The target is a Herpetosiphonaceae protein of the alkyl hydroperoxide reductase / thiol specific antioxidant / Mal allergen family. The site we care about is a mostly helical patch, where aromatic side chains lie among charged ones, with a loop alongside.

Here is the target sequence, which may be one domain of the protein: MQTLQAGTIVPNFTLQTAMGERFSRSDLRGKAALVIVFLPAYDGLNPTYLANLSTAVQRWSHEQKAVVISAEALPPTEGLIVLRDPEAKVMAQFLGEGKGGWFITDRYGELYAQGQALSTADLPKPMSLSEWLEYVNMRCSG

And here is our starting design, a 71-residue minibinder: SDALREESLANGQKLLLMPELSLEARQRLFGGYLEIAHPDPSELEDPRFRERVRRVSDDARRSVEEALAAQ

Predicted starting complex, target first:
């Protein structure tokens, strides 16, 4: 089981939204700290988690973004960058054999925190993700 | 309750200020406190959550004691 090493730059990637719009992590380099969520397989809690994350993101600054990646196409969700990874290639770069997880980076892609999530219940609550981003912001200003 | 959350956040924030801990250790321990800082009301009664609180606190205590002993 491979995880990324803290303090390194996370992999770049290019994926599409359900509507076919292209997004690359490098599009936000120098502009926004990221929460990257690889959704685990559907377990009935995914829609509620995404709604709660969308609500939290409404309070984030424009220099903080949430990227949600899934093997399945998901509907657009306000405030979230929702991307499809149908062959799980990007997930494998971040998680190896893992089936879900999360990553916190600064605006240049340096890794601050990560975890695996076998189910939606294993994902951090959105308030905890918000506090990770505040910690990242504090470190960048110093 | 809000009191548990506030105490957990305050403890995690104190760990971020400990220069005896490495940056990686401070981030890991802060993350541990964030796991217990925002309980749902149902979690306050859950033995699994109570065990998580104990584990997070014990890990932090052990890590701090080890760091101070290495001084």
């Amino acid at each position: 089981m491979q995880t990324l090493q803290a303090g390194t730059i996370v992999p770049n990637f290019t994926l599409q939204t359900a509507m076919g719009e292209r997004f690359s992590r490098s599009d936000l380099r120098g502009k926004a700290a990221l929460v990257i969520v690889f959704l685990p397989a559907y377990d009935g809690l995914n829609p509620t988690y995404l709604a709660n994350l969308s609500t939290a993101v409404q309070r984030w600054s424009h220099e903080q973004k949430a990227v949600v990646i899934s093997a399945e196409a998901l509907p657009p969700t306000e405030g979230l960058i929702v991307l499809r990874d149908p062959e799980a290639k990007v997930m494998a770069q971040f998680l190896g054999e893992g089936k879900g997880g999360w990553f916190i980076t600064d605006r240049y892609g340096e890794l601050y925190a990560q975890g695996q999530a076998l189910s939606t219940a294993d994902l951090p609550k959105p308030m905890s993700l918000s506090e990770w981003l505040e910690y990242v912001n504090m470190r960048c200003s110093g | 309750s809000d009191a548990l959350r506030e105490e957990s956040l305050a403890n995690g924030q104190k760990l971020l200020l400990m220069p005896e801990l490495s940056l990686e250790a401070r981030q890991r321990l802060f993350g541990g406190y964030l796991e217990i800082a925002h309980p749902d009301p149902s979690e306050l009664e859950d033995p699994r959550f109570r065990e998580r609180v104990r584990r997070v606190s014990d890990d932090a205590r052990r890590s701090v004691e080890e760091a101070l002993a290495a001084q």

All structures are computed, and each statement about binding is a prediction from the modeled interface, not a measurement.

The binder's second helix lays F30 against the target's W132 and Y135, and L34 against its E131 and W132. Farther along the binder, H38 and E43 both reach the target's K125. This design is the current lead as we begin, and each mutant is made from, and compared with, whichever design leads at the time.

We start with G31S, and predicted affinity decreases sharply. The binder's G31, in helix 2, only grazes the target's W132, and with serine there the binder has no reliable placement on the target. Glycine has no side chain, so it may be what lets the helix sit close to the tryptophan.

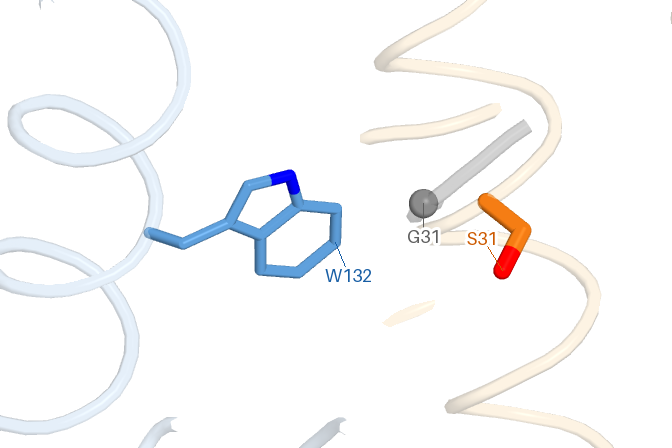
G31S beside target W132, with the old residue in gray, the new side chain in orange and the target's residues in blue. Only one of the repeated predictions is pictured each time, with dashes for its possible hydrogen bonds; the text goes by what most predictions agree on, which may be fewer bonds.

With G31Y, predicted affinity again decreases by a wide margin. An aromatic ring can in principle stack on a tryptophan, but here the light touch on target W132 gives way to an uncertain pose. If serine is already too large, tyrosine presumably has nowhere to go.

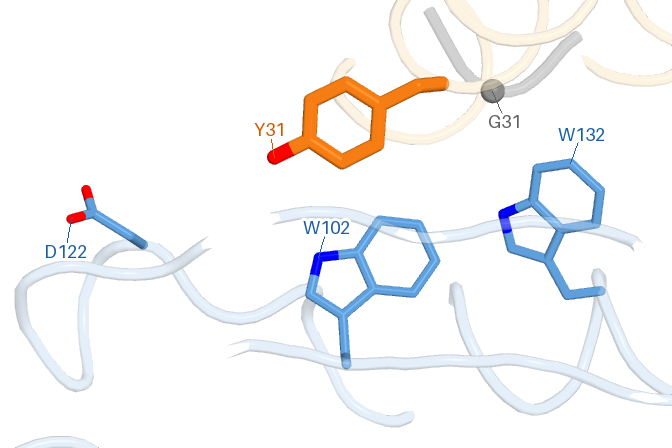
G31Y, with target residues W102, D122 and W132.

One turn along helix 2, L34S brings a large decrease in predicted affinity. The leucine rests against target E131 and W132, while its backbone hydrogen-bonds to target S128. Serine has the same backbone, yet the mutant finds no convincing pose, which suggests that the nonpolar side chain matters.

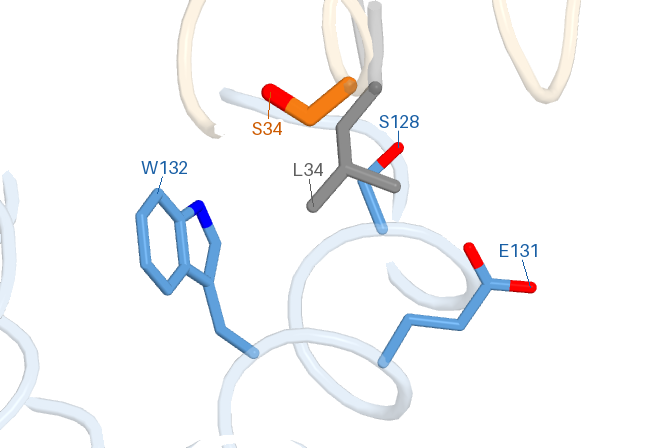
L34S laid onto the current lead's pose, with target S128, E131 and W132.

L34G removes that side chain altogether, and predicted affinity decreases steeply. Nothing is left at this position to cover target E131 and W132, and the binder's placement becomes doubtful. Glycine's flexibility may also loosen the helix.

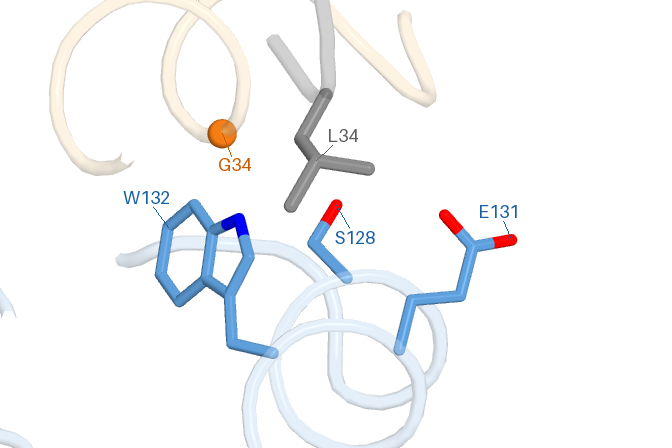
L34G near S128, E131 and W132 of the target.

Back at binder position 31, G31L greatly decreases predicted affinity. Leucine favors helices and usually suits a neighbor like target W132, but no dependable complex emerges. Small polar, aromatic and aliphatic replacements now give the same answer, so the likely constraint is space.

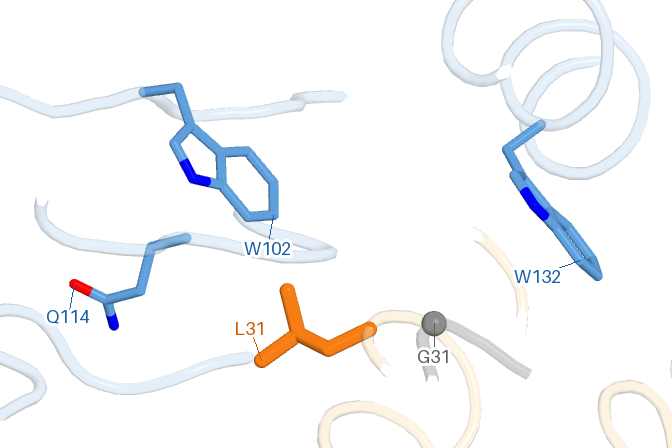
G31L, shown with target W102, Q114 and W132.

Now take E43R, in helix 3: predicted affinity decreases markedly. The original glutamate forms a salt bridge with target K125, and the mutant cannot be positioned with confidence. Arginine reverses the charge, plausibly turning an attraction into a repulsion.

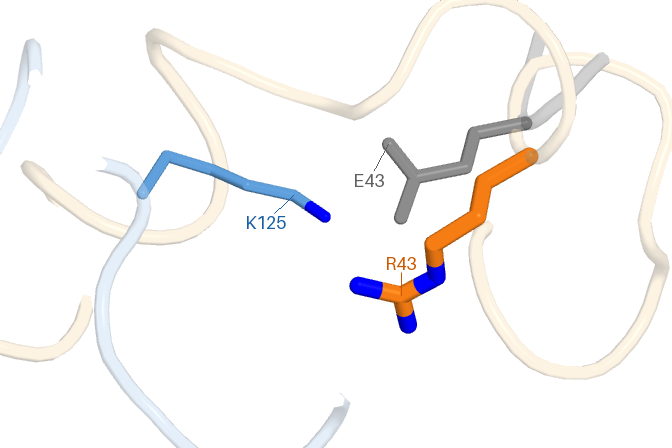
E43R and the target's K125.

For L34F, the decrease in predicted affinity is large. Phenylalanine is hydrophobic like leucine, yet the packing on target E131 and W132 is replaced by an unsettled pose. Taken with serine and glycine, this suggests that the spot needs leucine's size and shape as well as its greasiness.

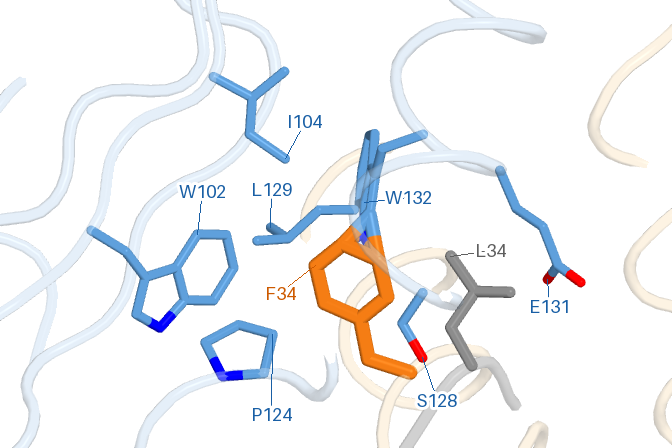
L34F among target residues including W102, S128, E131 and W132.

Predicted affinity also decreases sharply with E43K. A lysine cannot keep the salt bridge to target K125, and once more the binder's position is unclear. Both positive replacements fare badly, consistent with a need for negative charge here, though neither separates lost attraction from added repulsion.

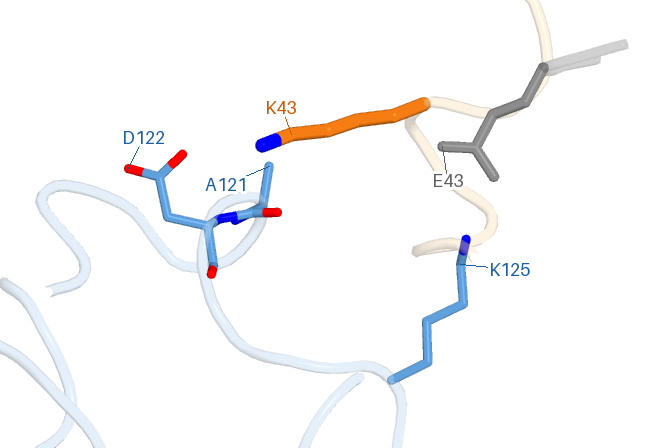
E43K superimposed on the current lead's pose, with target A121, D122 and K125.

In helix 2, F30M decreases predicted affinity substantially. The phenylalanine lies against the target's aromatic pair, W132 and Y135, whereas the methionine mutant has no well-defined pose. A flexible nonpolar chain is probably a poor substitute for a broad, rigid ring.

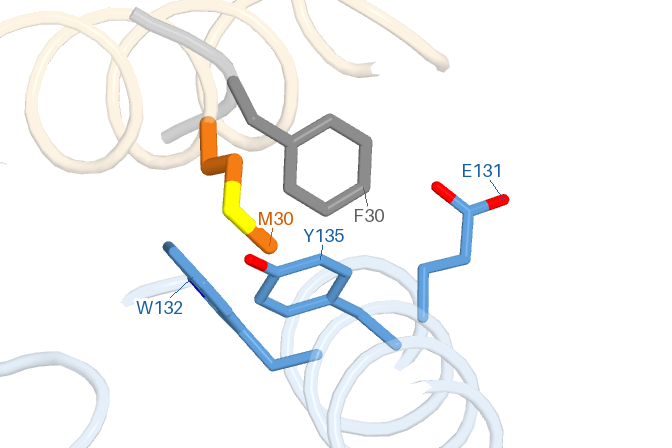
F30M laid onto the current lead's pose, beside target E131, W132 and Y135.

Moving to the loop after helix 2, we have H38M, and predicted affinity decreases. The histidine nestles against target M127 and S128, and hydrogen-bonds to target E131 through its side chain and to target K125 through its backbone. Methionine offers nonpolar surface but cannot donate that side-chain bond, which may be why its pose is uncertain.

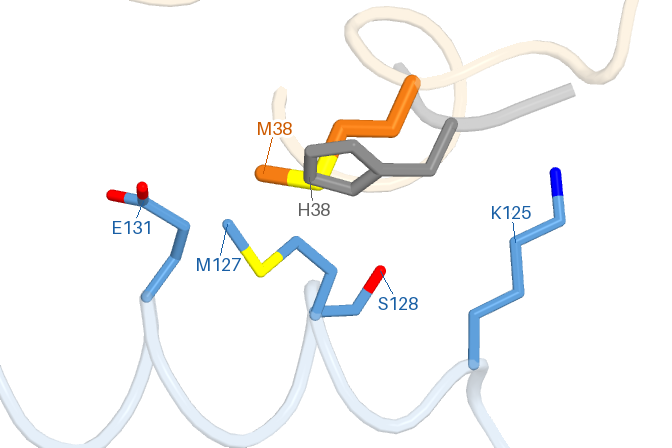
H38M with the target's K125, M127, S128 and E131.

H38R, at the same position, produces a steep decrease in predicted affinity. Arginine can donate hydrogen bonds and might seem a natural partner for target E131, but no trustworthy arrangement results. Both mutants point toward a compact ring that can pack and hydrogen-bond at once.

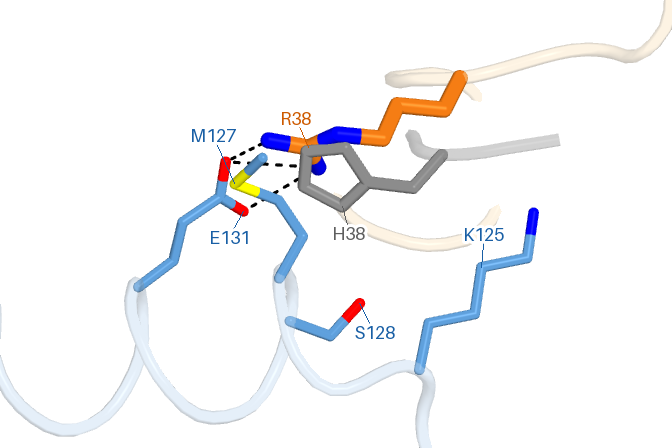
H38R with the target's K125, M127, S128 and E131.

In helix 1, K14L increases predicted affinity greatly. Neither the lysine nor the leucine keeps a steady contact with the target, so the contacts don't explain this. Leucine might stabilize the helix or its packing within the binder, but that is conjecture. We carry K14L forward, and this mutant becomes the current lead.

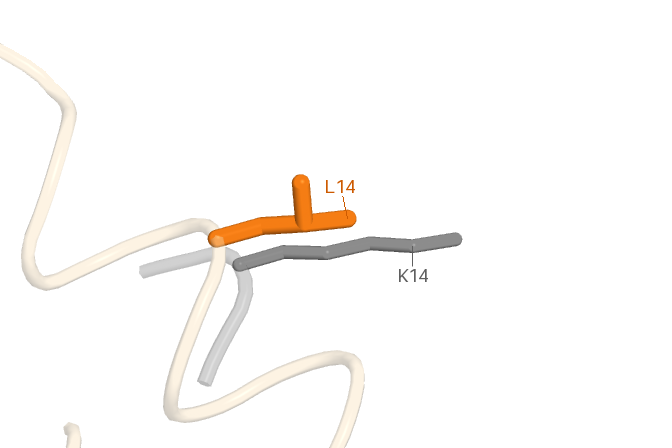
K14L, with no target residue close enough to draw.

On that background, D40Y decreases predicted affinity. The aspartate, in a binder loop, only brushes target K125, while the tyrosine packs against it. One reading is that a negative charge near this lysine is worth more than the added packing; another is that aspartate suits the loop's shape. The current lead keeps D40.

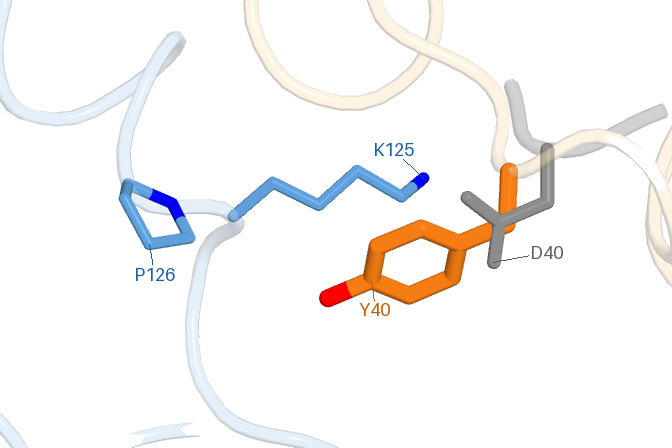
D40Y next to target K125 and P126.

With F30D, predicted affinity decreases heavily. The ring that met target W132 and Y135 is gone, and so is any reliable pose. Aspartate is short, charged and costly to bury, and together with the methionine result this argues for an aromatic side chain here.

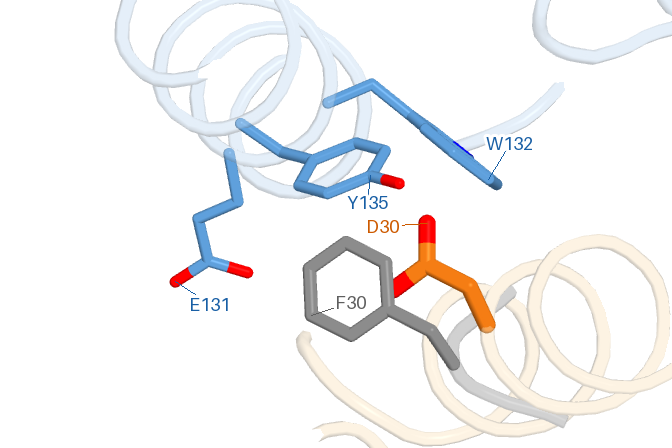
F30D overlaid on the current lead's pose, with target E131, W132 and Y135.

Over in helix 4, R52K increases predicted affinity. The positive charge stays, and neither side chain touches the target consistently, so any benefit is presumably indirect. R52K joins K14L in the current lead.

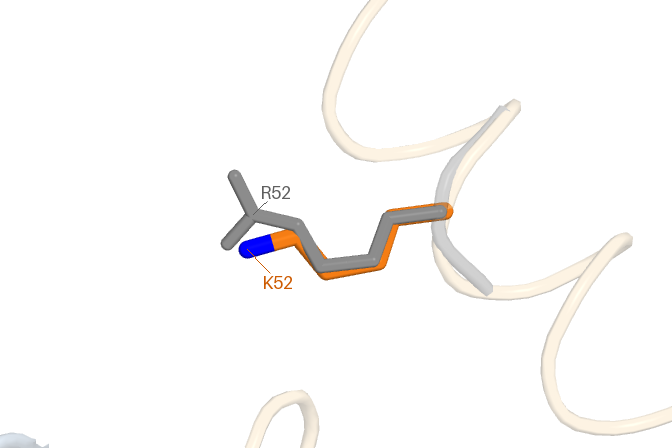
R52K, with no target residue near enough to show.

Returning to helix 1 with Q13R, we see predicted affinity increase. The glutamine has no lasting contact with the target, whereas the arginine forms a salt bridge with target E134. Its length and positive charge suit that acidic side chain, and the new pairing probably accounts for the gain. We keep this mutation too.

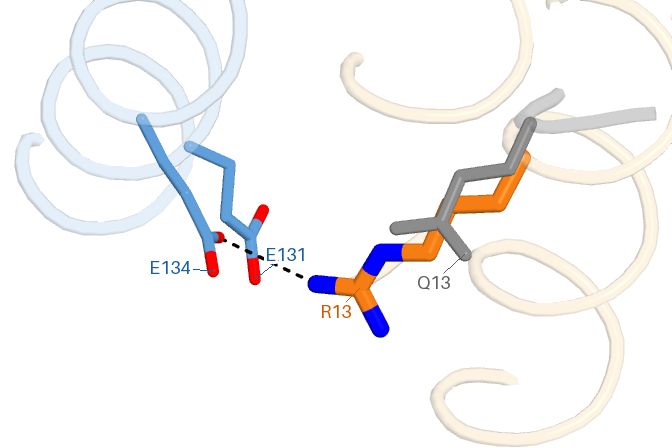
Q13R with target E131 and E134.

The best design overall therefore carries Q13R, K14L and R52K. Its predicted affinity is far higher than the starting design's, and its interface is modeled with confidence.

Here is its sequence: SDALREESLANGRLLLLMPELSLEARQRLFGGYLEIAHPDPSELEDPRFREKVRRVSDDARRSVEEALAAQ

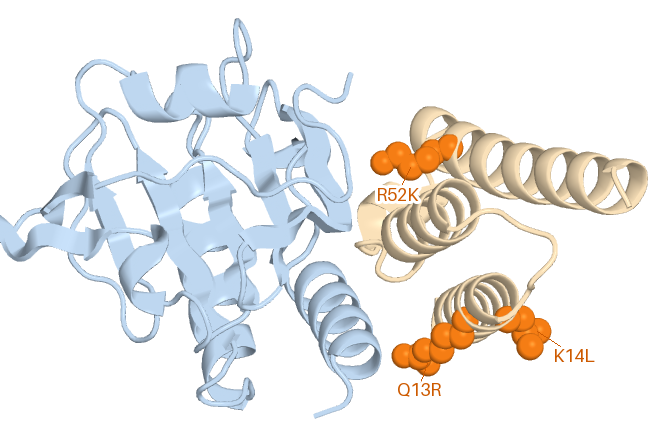
The whole final complex, with the target in pale blue, the binder in pale orange and the side chains that differ from the start as orange spheres.

So what does this target want from a binder? At the center, the predictions favor a closely fitted helix 2: an aromatic F30 against target W132 and Y135, L34 against target E131 and W132, and a glycine at binder position 31. Beside them, they favor the binder's H38, which both packs and hydrogen-bonds to target E131. The binder's L9, L16, L23 and Q27 add contacts along target E131, Y135 and R139, though no mutant tests them.

Around that center, the predictions favor complementary charges, with binder E43 facing target K125 and binder R13 facing target E134. Away from direct contact, they prefer L14 and K52 in the binder. What they advise against is adding a side chain at binder position 31, giving up the ring at 30 or 38, shrinking or enlarging the leucine at 34, trading the aspartate at 40 for tyrosine, or putting a positive charge at 43.